Our target is a DinB family protein from Priestia, with this sequence: MEDKIIFNQMLFTRKQTLKLIEEIPDDLMDIIPESHNNSIRWNVGHIFTDQEIWLYERIKSSLKLPPFYKEYFAYGSSPSSTWNECVPSKNELIDHLEKQPYRIMKDFSRELDQNLVDPVLLGFDNTGQILLHTLYHEGLHVGVIQSIKKILTKKI

Our starting design is a minibinder of 82 residues: MTLEEVQEHLARLRRFLDRFPGHDPAEKRSLEAIFRNAETFARVAARSELSAATRRAALKRADEAVRDLEAVRERYRLFPPR

The predicted pose of the binder on its target:
């Protein structure tokens, strides 16, 4: 699979994600609807953090997350009442999300067809399949963000 | 708690934080962040143009933050620093 096709899809996906996040009022970012177990801020941070873990921990063995991101946003985490001491702002999260695709394109240029050294749980054969998985995952969490946004901005 | 009760707690917590008896600046910054979030949640809970469900969710977040701050205030009341 050509790197250009996959990277262009990543850029398109991220552009849609950022358009949605820009629409969210800051004061609603941490509200948790009764139907959900997390917040918009958590989902935004999770999109960034999960892609970093897949590509930089599992492939490159060079994960360098900002302080507390793994604790706050990795799979299995959730928002807490004390969560906001070092929790990133919406603008910090947007900045990370804007830069992330370009850093990935630089670091993984001509590497997406490389076979994985160790098998991964989902049966992926190469780095490009993992990258495509992270785009699917981003779409799932965009759907959750849209669901929370609709609930929180519904007027009655 | 009701929104009125949350607001009463916030007034007392504001005074506590203004006169914070602890000696750790990082602890004070953390508590101030939690307090600001509680204020934001209370403000959302007061927005009459939002649904009752949204206002209730915001009030629950405010309640949680206030309870955490009140636990700290009670700890300092029982065990004052020197």
């Amino acid at each position: 699979m050509e790197d250009k096709i996959i990277f262009n899809q990543m850029l398109f996906t991220r552009k849609q994600t950022l358009k949605l996040i820009e629409e969210i009022p800051d004061d609603l970012m941490d509200i948790i609807p009764e139907s959900h177990n997390n917040s918009i801020r958590w989902n935004v941070g999770h999109i960034f953090t999960d892609q970093e873990i897949w590509l930089y921990e599992r492939i490159k063995s060079s994960l360098k997350l900002p302080p507390f991101y793994k604790e706050y946003f990795a799979y299995g985490s959730s928002p807490s009442s004390t969560w906001n001491e070092c929790v990133p702002s919406k603008n910090e999260l947007i900045d990370h999300l804007e830069k992330q695709p370009y850093r990935i394109m630089k670091d993984f240029s001509r590497e997406l067809d490389q076979n994985l050294v160790d098998p991964v749980l989902l049966g992926f054969d190469n780095t490009g399949q993992i990258l495509l998985h992270t785009l699917y995952h981003e779409g799932l969490h965009v759907g959750v963000i849209q669901s929370i946004k609709k609930i929180l901005t519904k007027k009655i | 708690m009701t929104l009125e009760e949350v607001q009463e707690h916030l007034a007392r917590l504001r005074r506590f934080l203004d006169r914070f008896p602890g000696h750790d600046p990082a602890e004070k910054r953390s508590l101030e962040a939690i307090f600001r979030n509680a204020e934001t949640f209370a403000r959302v809970a007061a927005r009459s143009e939002l649904s009752a469900a949204t206002r209730r969710a915001a009030l629950k977040r405010a309640d949680e933050a206030v309870r955490d701050l009140e636990a700290v205030r009670e700890r300092y009341r029982l065990f004052p620093p020197r």

The site consists mostly of target loops. One stretch runs from Asp27 to Glu34, mixing acidic and hydrophobic side chains. On one side lies a polar loop, Ser81 to Glu85, and on the other are Ile151, Leu152 and Ile156, near the chain's end. The binder meets this surface with its second and third helices and the loop between them. Its Phe41 and Val44 rest on the central stretch, while its Arg47 and Arg56 form salt bridges with target Asp27 and Glu34.

All the structures and outcomes here are computed, and none is measured. Each round tests a variant against the best design so far, the incumbent.

We begin with Ser48Pro. Engineered into the starting design, this swap is predicted to preserve binding. Position 48 lies in the binder's connecting loop, where neither serine nor proline keeps a steady hold on the target. The loop seems to tolerate proline's restricted backbone, but with no clear benefit, serine stays.

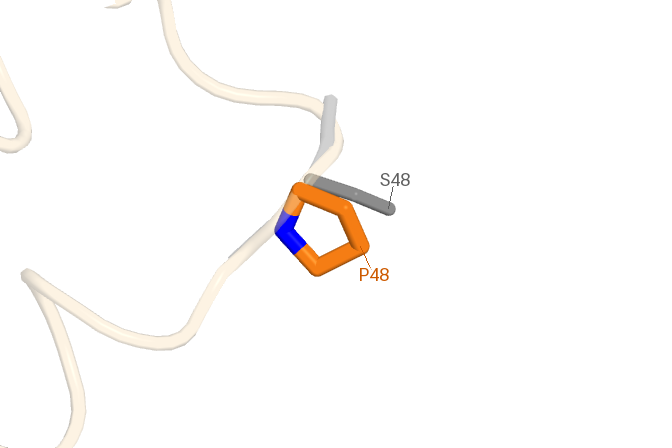
Ser48Pro, with the old side chain in gray and the new one in orange; target residues, blue in these close-ups, are too distant to appear here. Dashes in these pictures mark polar contacts in a single prediction; the discussion ignores those that don't recur across predictions.

If Ala58Met is made, the binder is expected to bind far worse. This alanine on the third helix just grazes target Ile31, and with methionine there is no reliable prediction of how the two proteins meet. A likely reason is that a long side chain cannot fit where the helix approaches the target. We keep alanine.

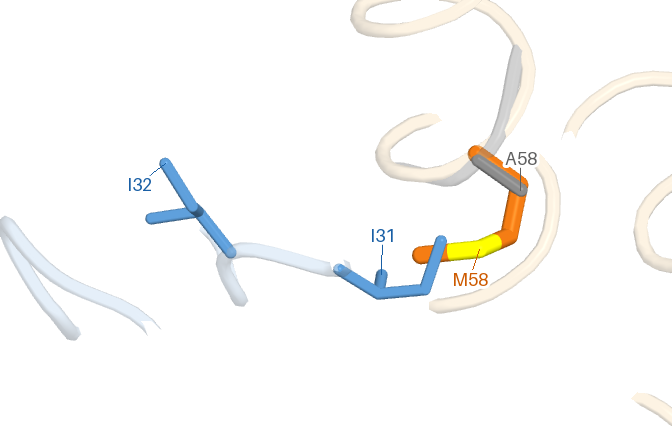
Ala58Met laid onto the earlier design's pose, beside target Ile31 and Ile32.

Round three brings Ala58Gly, which leaves predicted binding about the same. Glycine brushes target Ile31 much as alanine does, and binder Val44 picks up packing against that isoleucine. Taken with the methionine result, this suggests that smallness matters more here than alanine's methyl group. The incumbent stands.

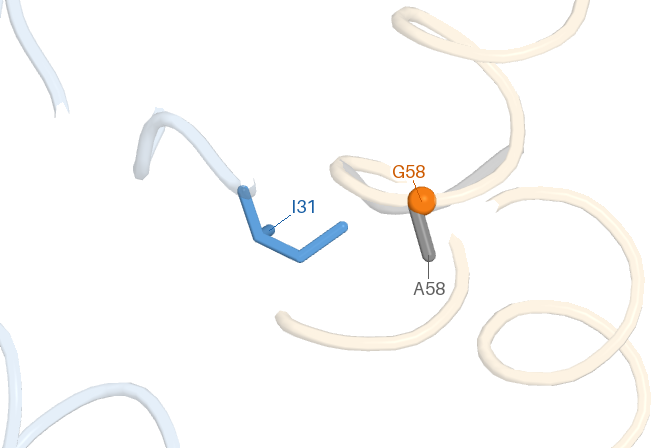
Ala58Gly next to target Ile31.

Per the model, Val6Leu probably does not alter affinity. Both side chains sit on the binder's first helix without lasting target contact. Elsewhere, binder Arg29 gains a salt bridge to target Glu85, while binder Thr54 loses its hydrogen bond to the backbone of target Ile151. Those changes may offset each other, and the swap is left behind.

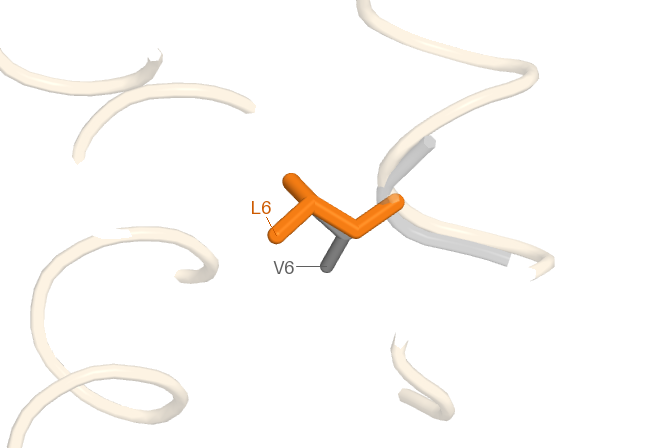
Val6Leu, with no target residue near enough to draw.

The Glu49Tyr variant is predicted to engage the target far less strongly than the incumbent. Glutamate in this binder loop only skims target Lys155, yet the tyrosine variant cannot be placed on the target with confidence. So faint a contact hardly explains the drop, though the loop may need the negative charge or lack room for a ring. Glutamate stays.

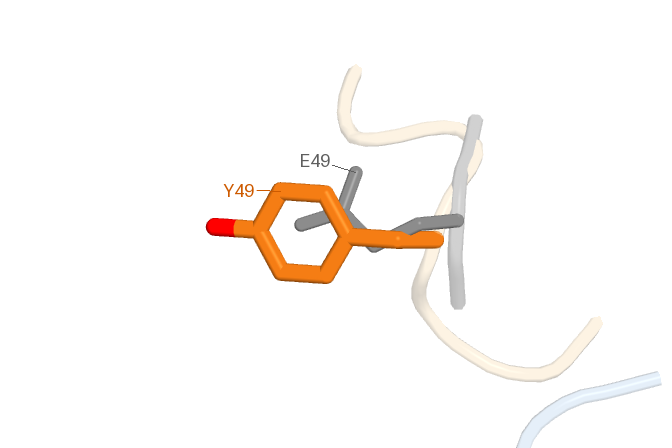
Glu49Tyr laid onto the earlier design's pose, with no target residue in drawing range.

Bearing both Arg56Met and Glu64Arg, the binder is expected to bind much less strongly. On the incumbent's third helix, Arg56 pairs with target Glu34 and Glu64 lightly touches target Ser81. The double swap yields no dependable complex. Losing the salt bridge could contribute, as could reversing the charge at 64, but we cannot separate the two, and neither swap is kept.

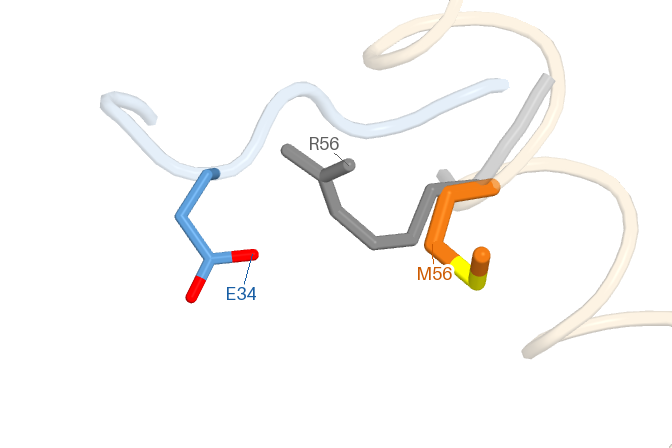
Arg56Met, one of the paired swaps, with target Glu34.

Engineered into the incumbent, Ala57Val greatly loosens predicted binding. From the third helix, the alanine makes glancing contact with target Ile31, Ile32 and Pro33; with valine, the binder's placement becomes uncertain. Hydrophobic neighbors might seem to invite a larger group, but valine branches right beside the backbone, and there is probably too little space. Alanine remains.

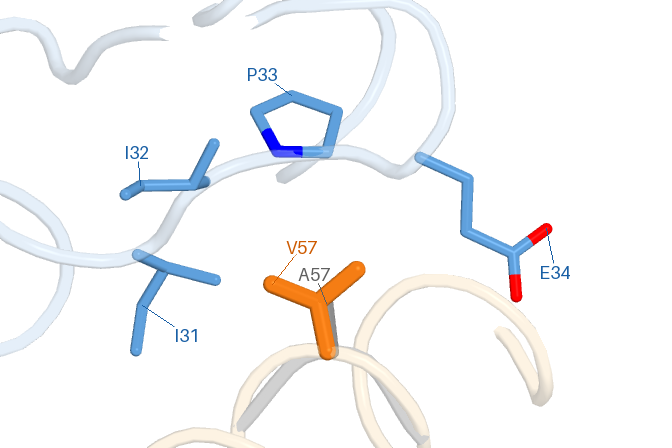
Ala57Val laid onto the earlier design's pose, facing target Ile31, Ile32, Pro33 and Glu34.

If Ser48Pro and Glu49Asp are made together, the binder is predicted to bind better. Proline now brushes target Ile156, where serine had no steady partner, and the shorter aspartate gives up the light touch on target Lys155. Binder Arg56 also loses its salt bridge to target Glu34, so the contacts offer little explanation. Since proline alone was neutral, the gain presumably comes from aspartate or from the pair, perhaps through the loop's shape. Both swaps enter the incumbent.

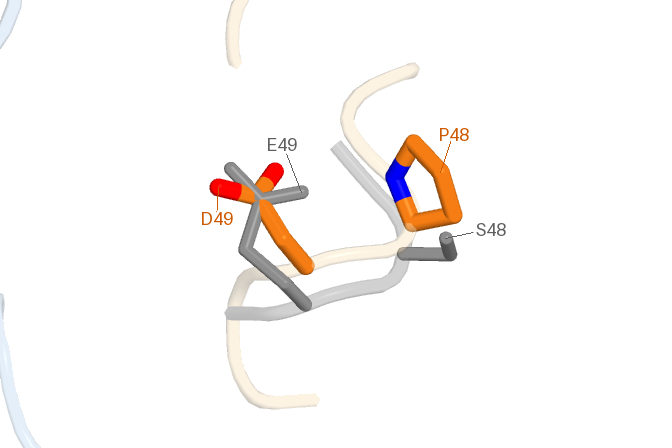
Ser48Pro and Glu49Asp, with no target residue close enough to show.

Round nine brings Thr54Val, which makes predicted binding worse. In the incumbent, this third-helix threonine rests against target Leu152. Valine reaches both Leu152 and Ile151, and the bridge from binder Arg56 to target Glu34 returns, yet the design ranks lower. Valine has nearly threonine's shape with a methyl in place of the hydroxyl, so that polar group may matter near the target's backbone. We keep threonine.

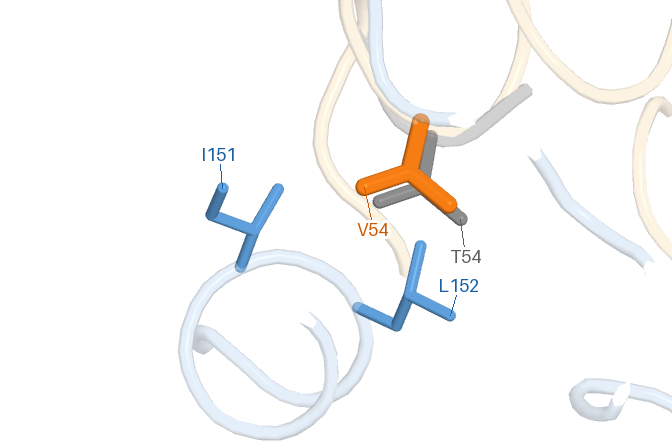
Thr54Val beside target Ile151 and Leu152.

Per the model, Thr54Ser probably lowers affinity a great deal. Where threonine leans on target Leu152, serine leaves the binder without a trustworthy docked position. Serine retains the hydroxyl but lacks the methyl, so the hydroxyl alone is apparently insufficient. The two swaps at 54 suggest that threonine supplies both packing and polarity, and it stays.

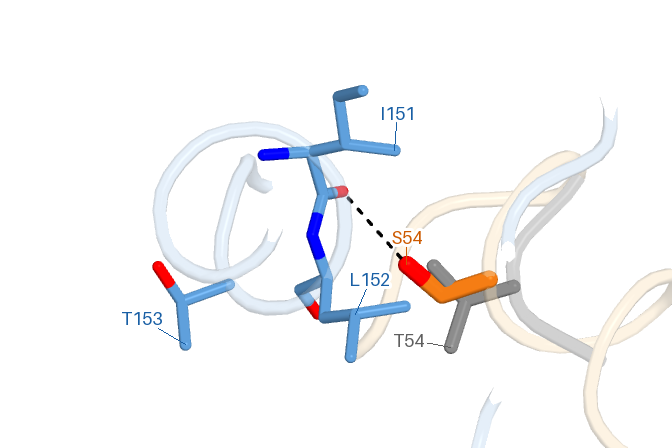
Thr54Ser with target Ile151, Leu152 and Thr153.

The Asp49Trp variant is modelled as engaging the target far less strongly than the incumbent. Aspartate has no persistent target partner, and tryptophan gives no convincing bound arrangement, so no lost contact accounts for this. It does echo tyrosine: both replace an acid in the binder's loop with a bulky aromatic. Either size or charge could be responsible. Aspartate is retained.

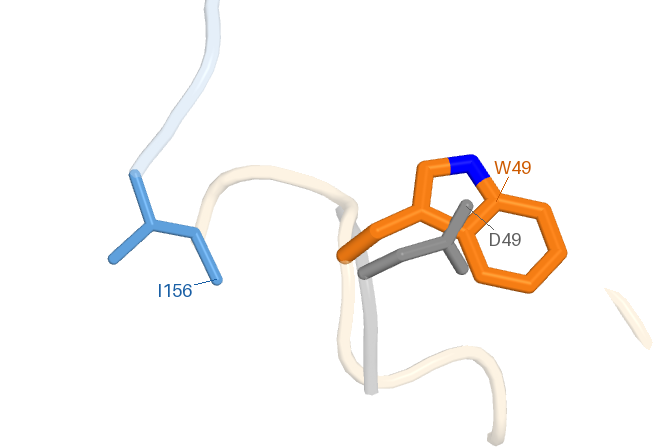
Asp49Trp laid onto the earlier design's pose, near target Ile156.

Bearing Asn37His, the binder is predicted to bind with about the same strength. We are now on its second helix, opposite the target's polar loop. Asparagine grazes target Trp83, whereas histidine settles against target Asn84. A modest polar ring appears to fit without adding anything, so asparagine stays.

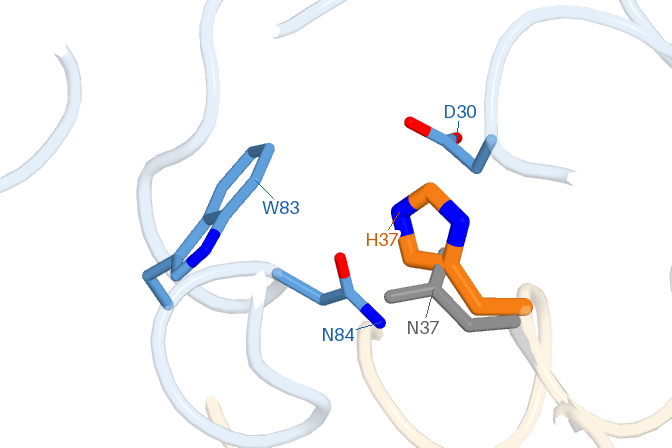
Asn37His among target Asp30, Trp83 and Asn84.

Engineered into the incumbent, Asp68Ala tightens predicted binding. The aspartate, on the third helix, hydrogen bonds to target Ser81, while alanine only skims Ser81 and Thr82. Why might giving up a hydrogen bond help? A carboxylate pays a price for shedding water at an interface, and a bond to serine may not repay it. Alanine would avoid that cost, and it is carried forward.

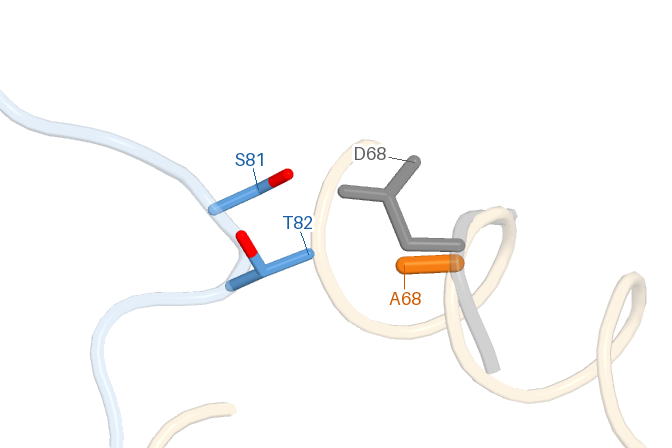
Asp68Ala opposite target Ser81 and Thr82.

If Ala33Leu is made, the binder is expected to bind far worse. Alanine on the second helix lies snugly against target Asn84 and Glu85, but the larger leucine scarcely touches them. Binder Ser30 gains packing with target Glu85, and binder Asn37 a hydrogen bond to target Asn84, without rescuing the design. A bulky hydrophobic group probably disturbs the fit against this polar loop. The incumbent holds.

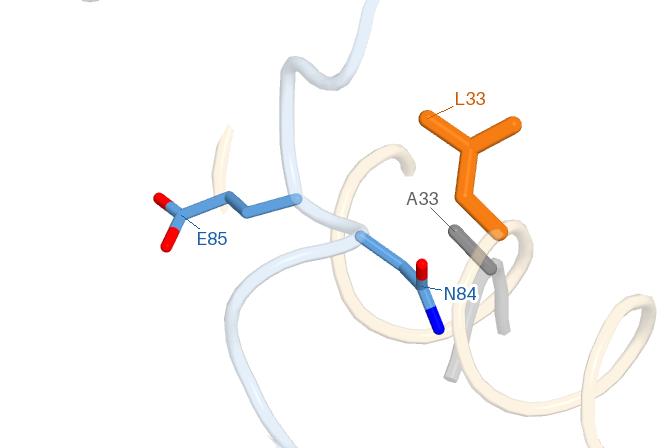
Ala33Leu beside target Asn84 and Glu85.

Round fifteen brings Ala53Glu, which makes predicted binding better. Alanine, early in the third helix, has no regular target contact. Glutamate lands near target Glu34, where like charges would ordinarily repel. Binder Val44 also regains packing against target Leu28, so a small shift in seating may help, but the glutamate's own contacts do not explain the gain. This variant becomes the incumbent.

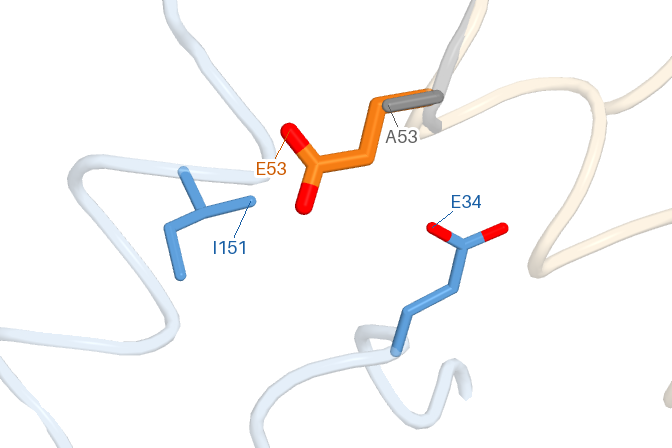
Ala53Glu with target Glu34 and Ile151.

Per the model, Glu53His probably lowers affinity. Histidine removes the like-charge pairing and lies against target Glu34 and Ile151, while binder Thr54 gains a hydrogen bond to the backbone of target Leu152. All of that looks favorable, so again the contacts miss the reason. Glutamate may beat both alanine and histidine by stabilizing the start of the helix, where negative charge is often welcome. We keep it.

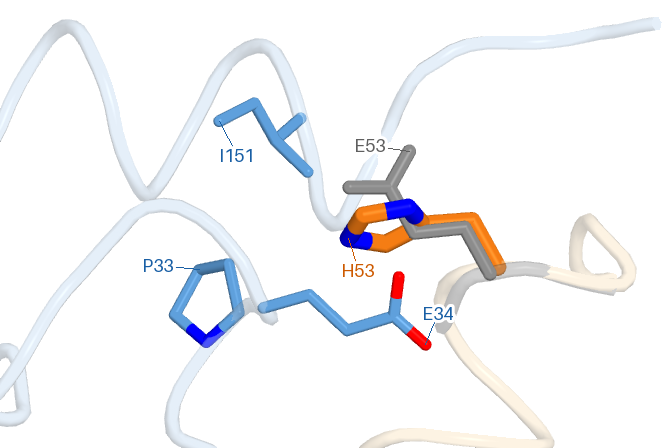
Glu53His near target Pro33, Glu34 and Ile151.

The Asn37Trp variant is predicted to engage the target far less strongly than the incumbent. In place of asparagine's light touch on target Trp83, tryptophan presses against target Asp30, Trp83 and Val87. Binder Phe41, Val44 and Glu53 gain packing with target Trp83, Ile31 and Ile151, respectively, and Glu53 no longer sits close to target Glu34. However, binder Thr40 and Val44 lose their hold on target Asp27 and Leu28. The large ring may tilt the second helix in a way that histidine does not. Asparagine remains.

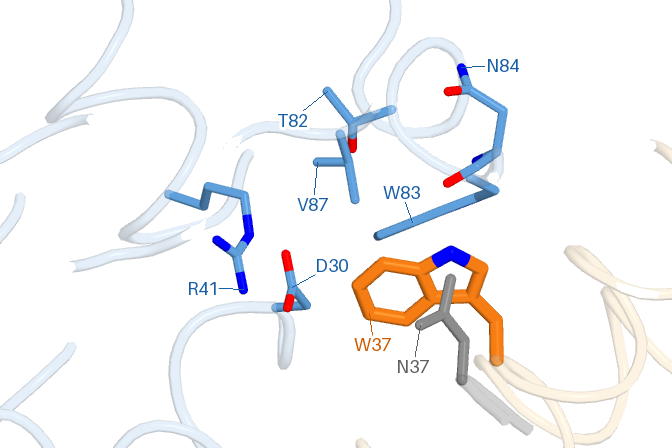
Asn37Trp surrounded by target Asp30, Arg41, Thr82, Trp83, Asn84 and Val87.

Bearing Ala33Ser, the binder is expected to bind more strongly. Serine preserves alanine's packing against target Asn84 and Glu85 and adds a hydrogen bond to the Glu85 backbone. Binder Asn37 now bonds to the backbone of target Trp83, and binder Glu53 rests against target Ile151. Unlike leucine, serine seems small enough to keep the fit while offering the loop a polar partner. The swap is kept.

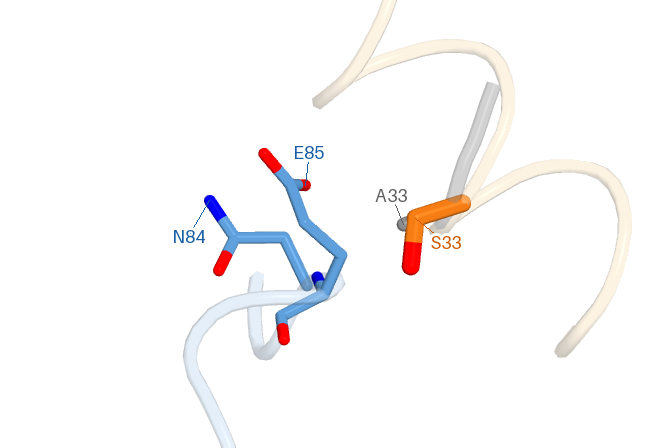
Ala33Ser beside target Asn84 and Glu85.

That variant is the best design overall. It carries Ala33Ser, Ser48Pro, Glu49Asp, Ala53Glu and Asp68Ala, ranks far above the start in predicted binding, and has a confidently modelled interface. Here is its sequence: MTLEEVQEHLARLRRFLDRFPGHDPAEKRSLESIFRNAETFARVAARPDLSAETRRAALKRADEAVRALEAVRERYRLFPPR

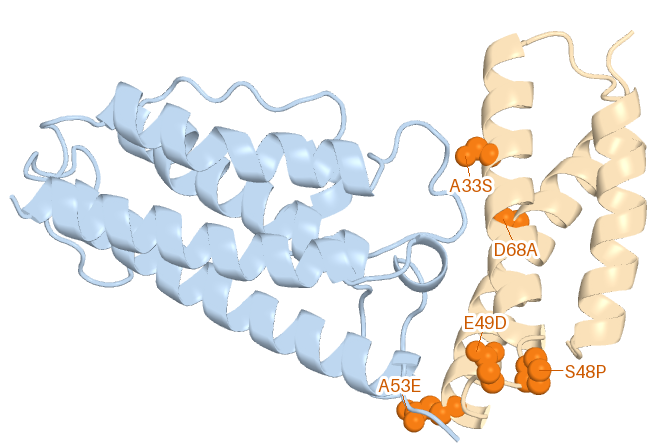
The whole final complex, with the target in pale blue, the binder in pale orange and the side chains that differ from the start as orange spheres.

So what does this target want from a binder? Along the central stretch, the predictions favor a design with hydrophobic packing flanked by arginines. Binder Phe41 covers target Asp30 and Ile31, Val44 covers target Asp27 and Leu28, and Thr40 adds packing against Asp27. Binder Arg47 and Arg56 pair with target Asp27 and Glu34, although the latter bridge comes and goes, and binder Arg61 bonds to the backbone of target Asp30 while lying on Ile32. Most of these positions were never varied, so their roles rest on the modelled contacts.

At the edges, the predictions favor compact polar side chains that reach the target's backbone: serine at binder position 33, asparagine at 37, where histidine is tolerated, and threonine at 54, against target Ile151 and Leu152. Binder Ser30 and Ile34 add contacts with target Asn84 and Thr82. Elsewhere in the binder, the preference is for small residues at 57, 58 and 68, proline and aspartate together at 48 and 49, and glutamate at 53.

The predictions argue against bulk at binder positions 33, 57 and 58, tryptophan at 37, large aromatics at 49, and the loss of either threonine's hydroxyl or its methyl at 54. On this surface, a larger side chain or an extra contact often comes with weaker predicted binding, and a close fit of small residues tends to fare better.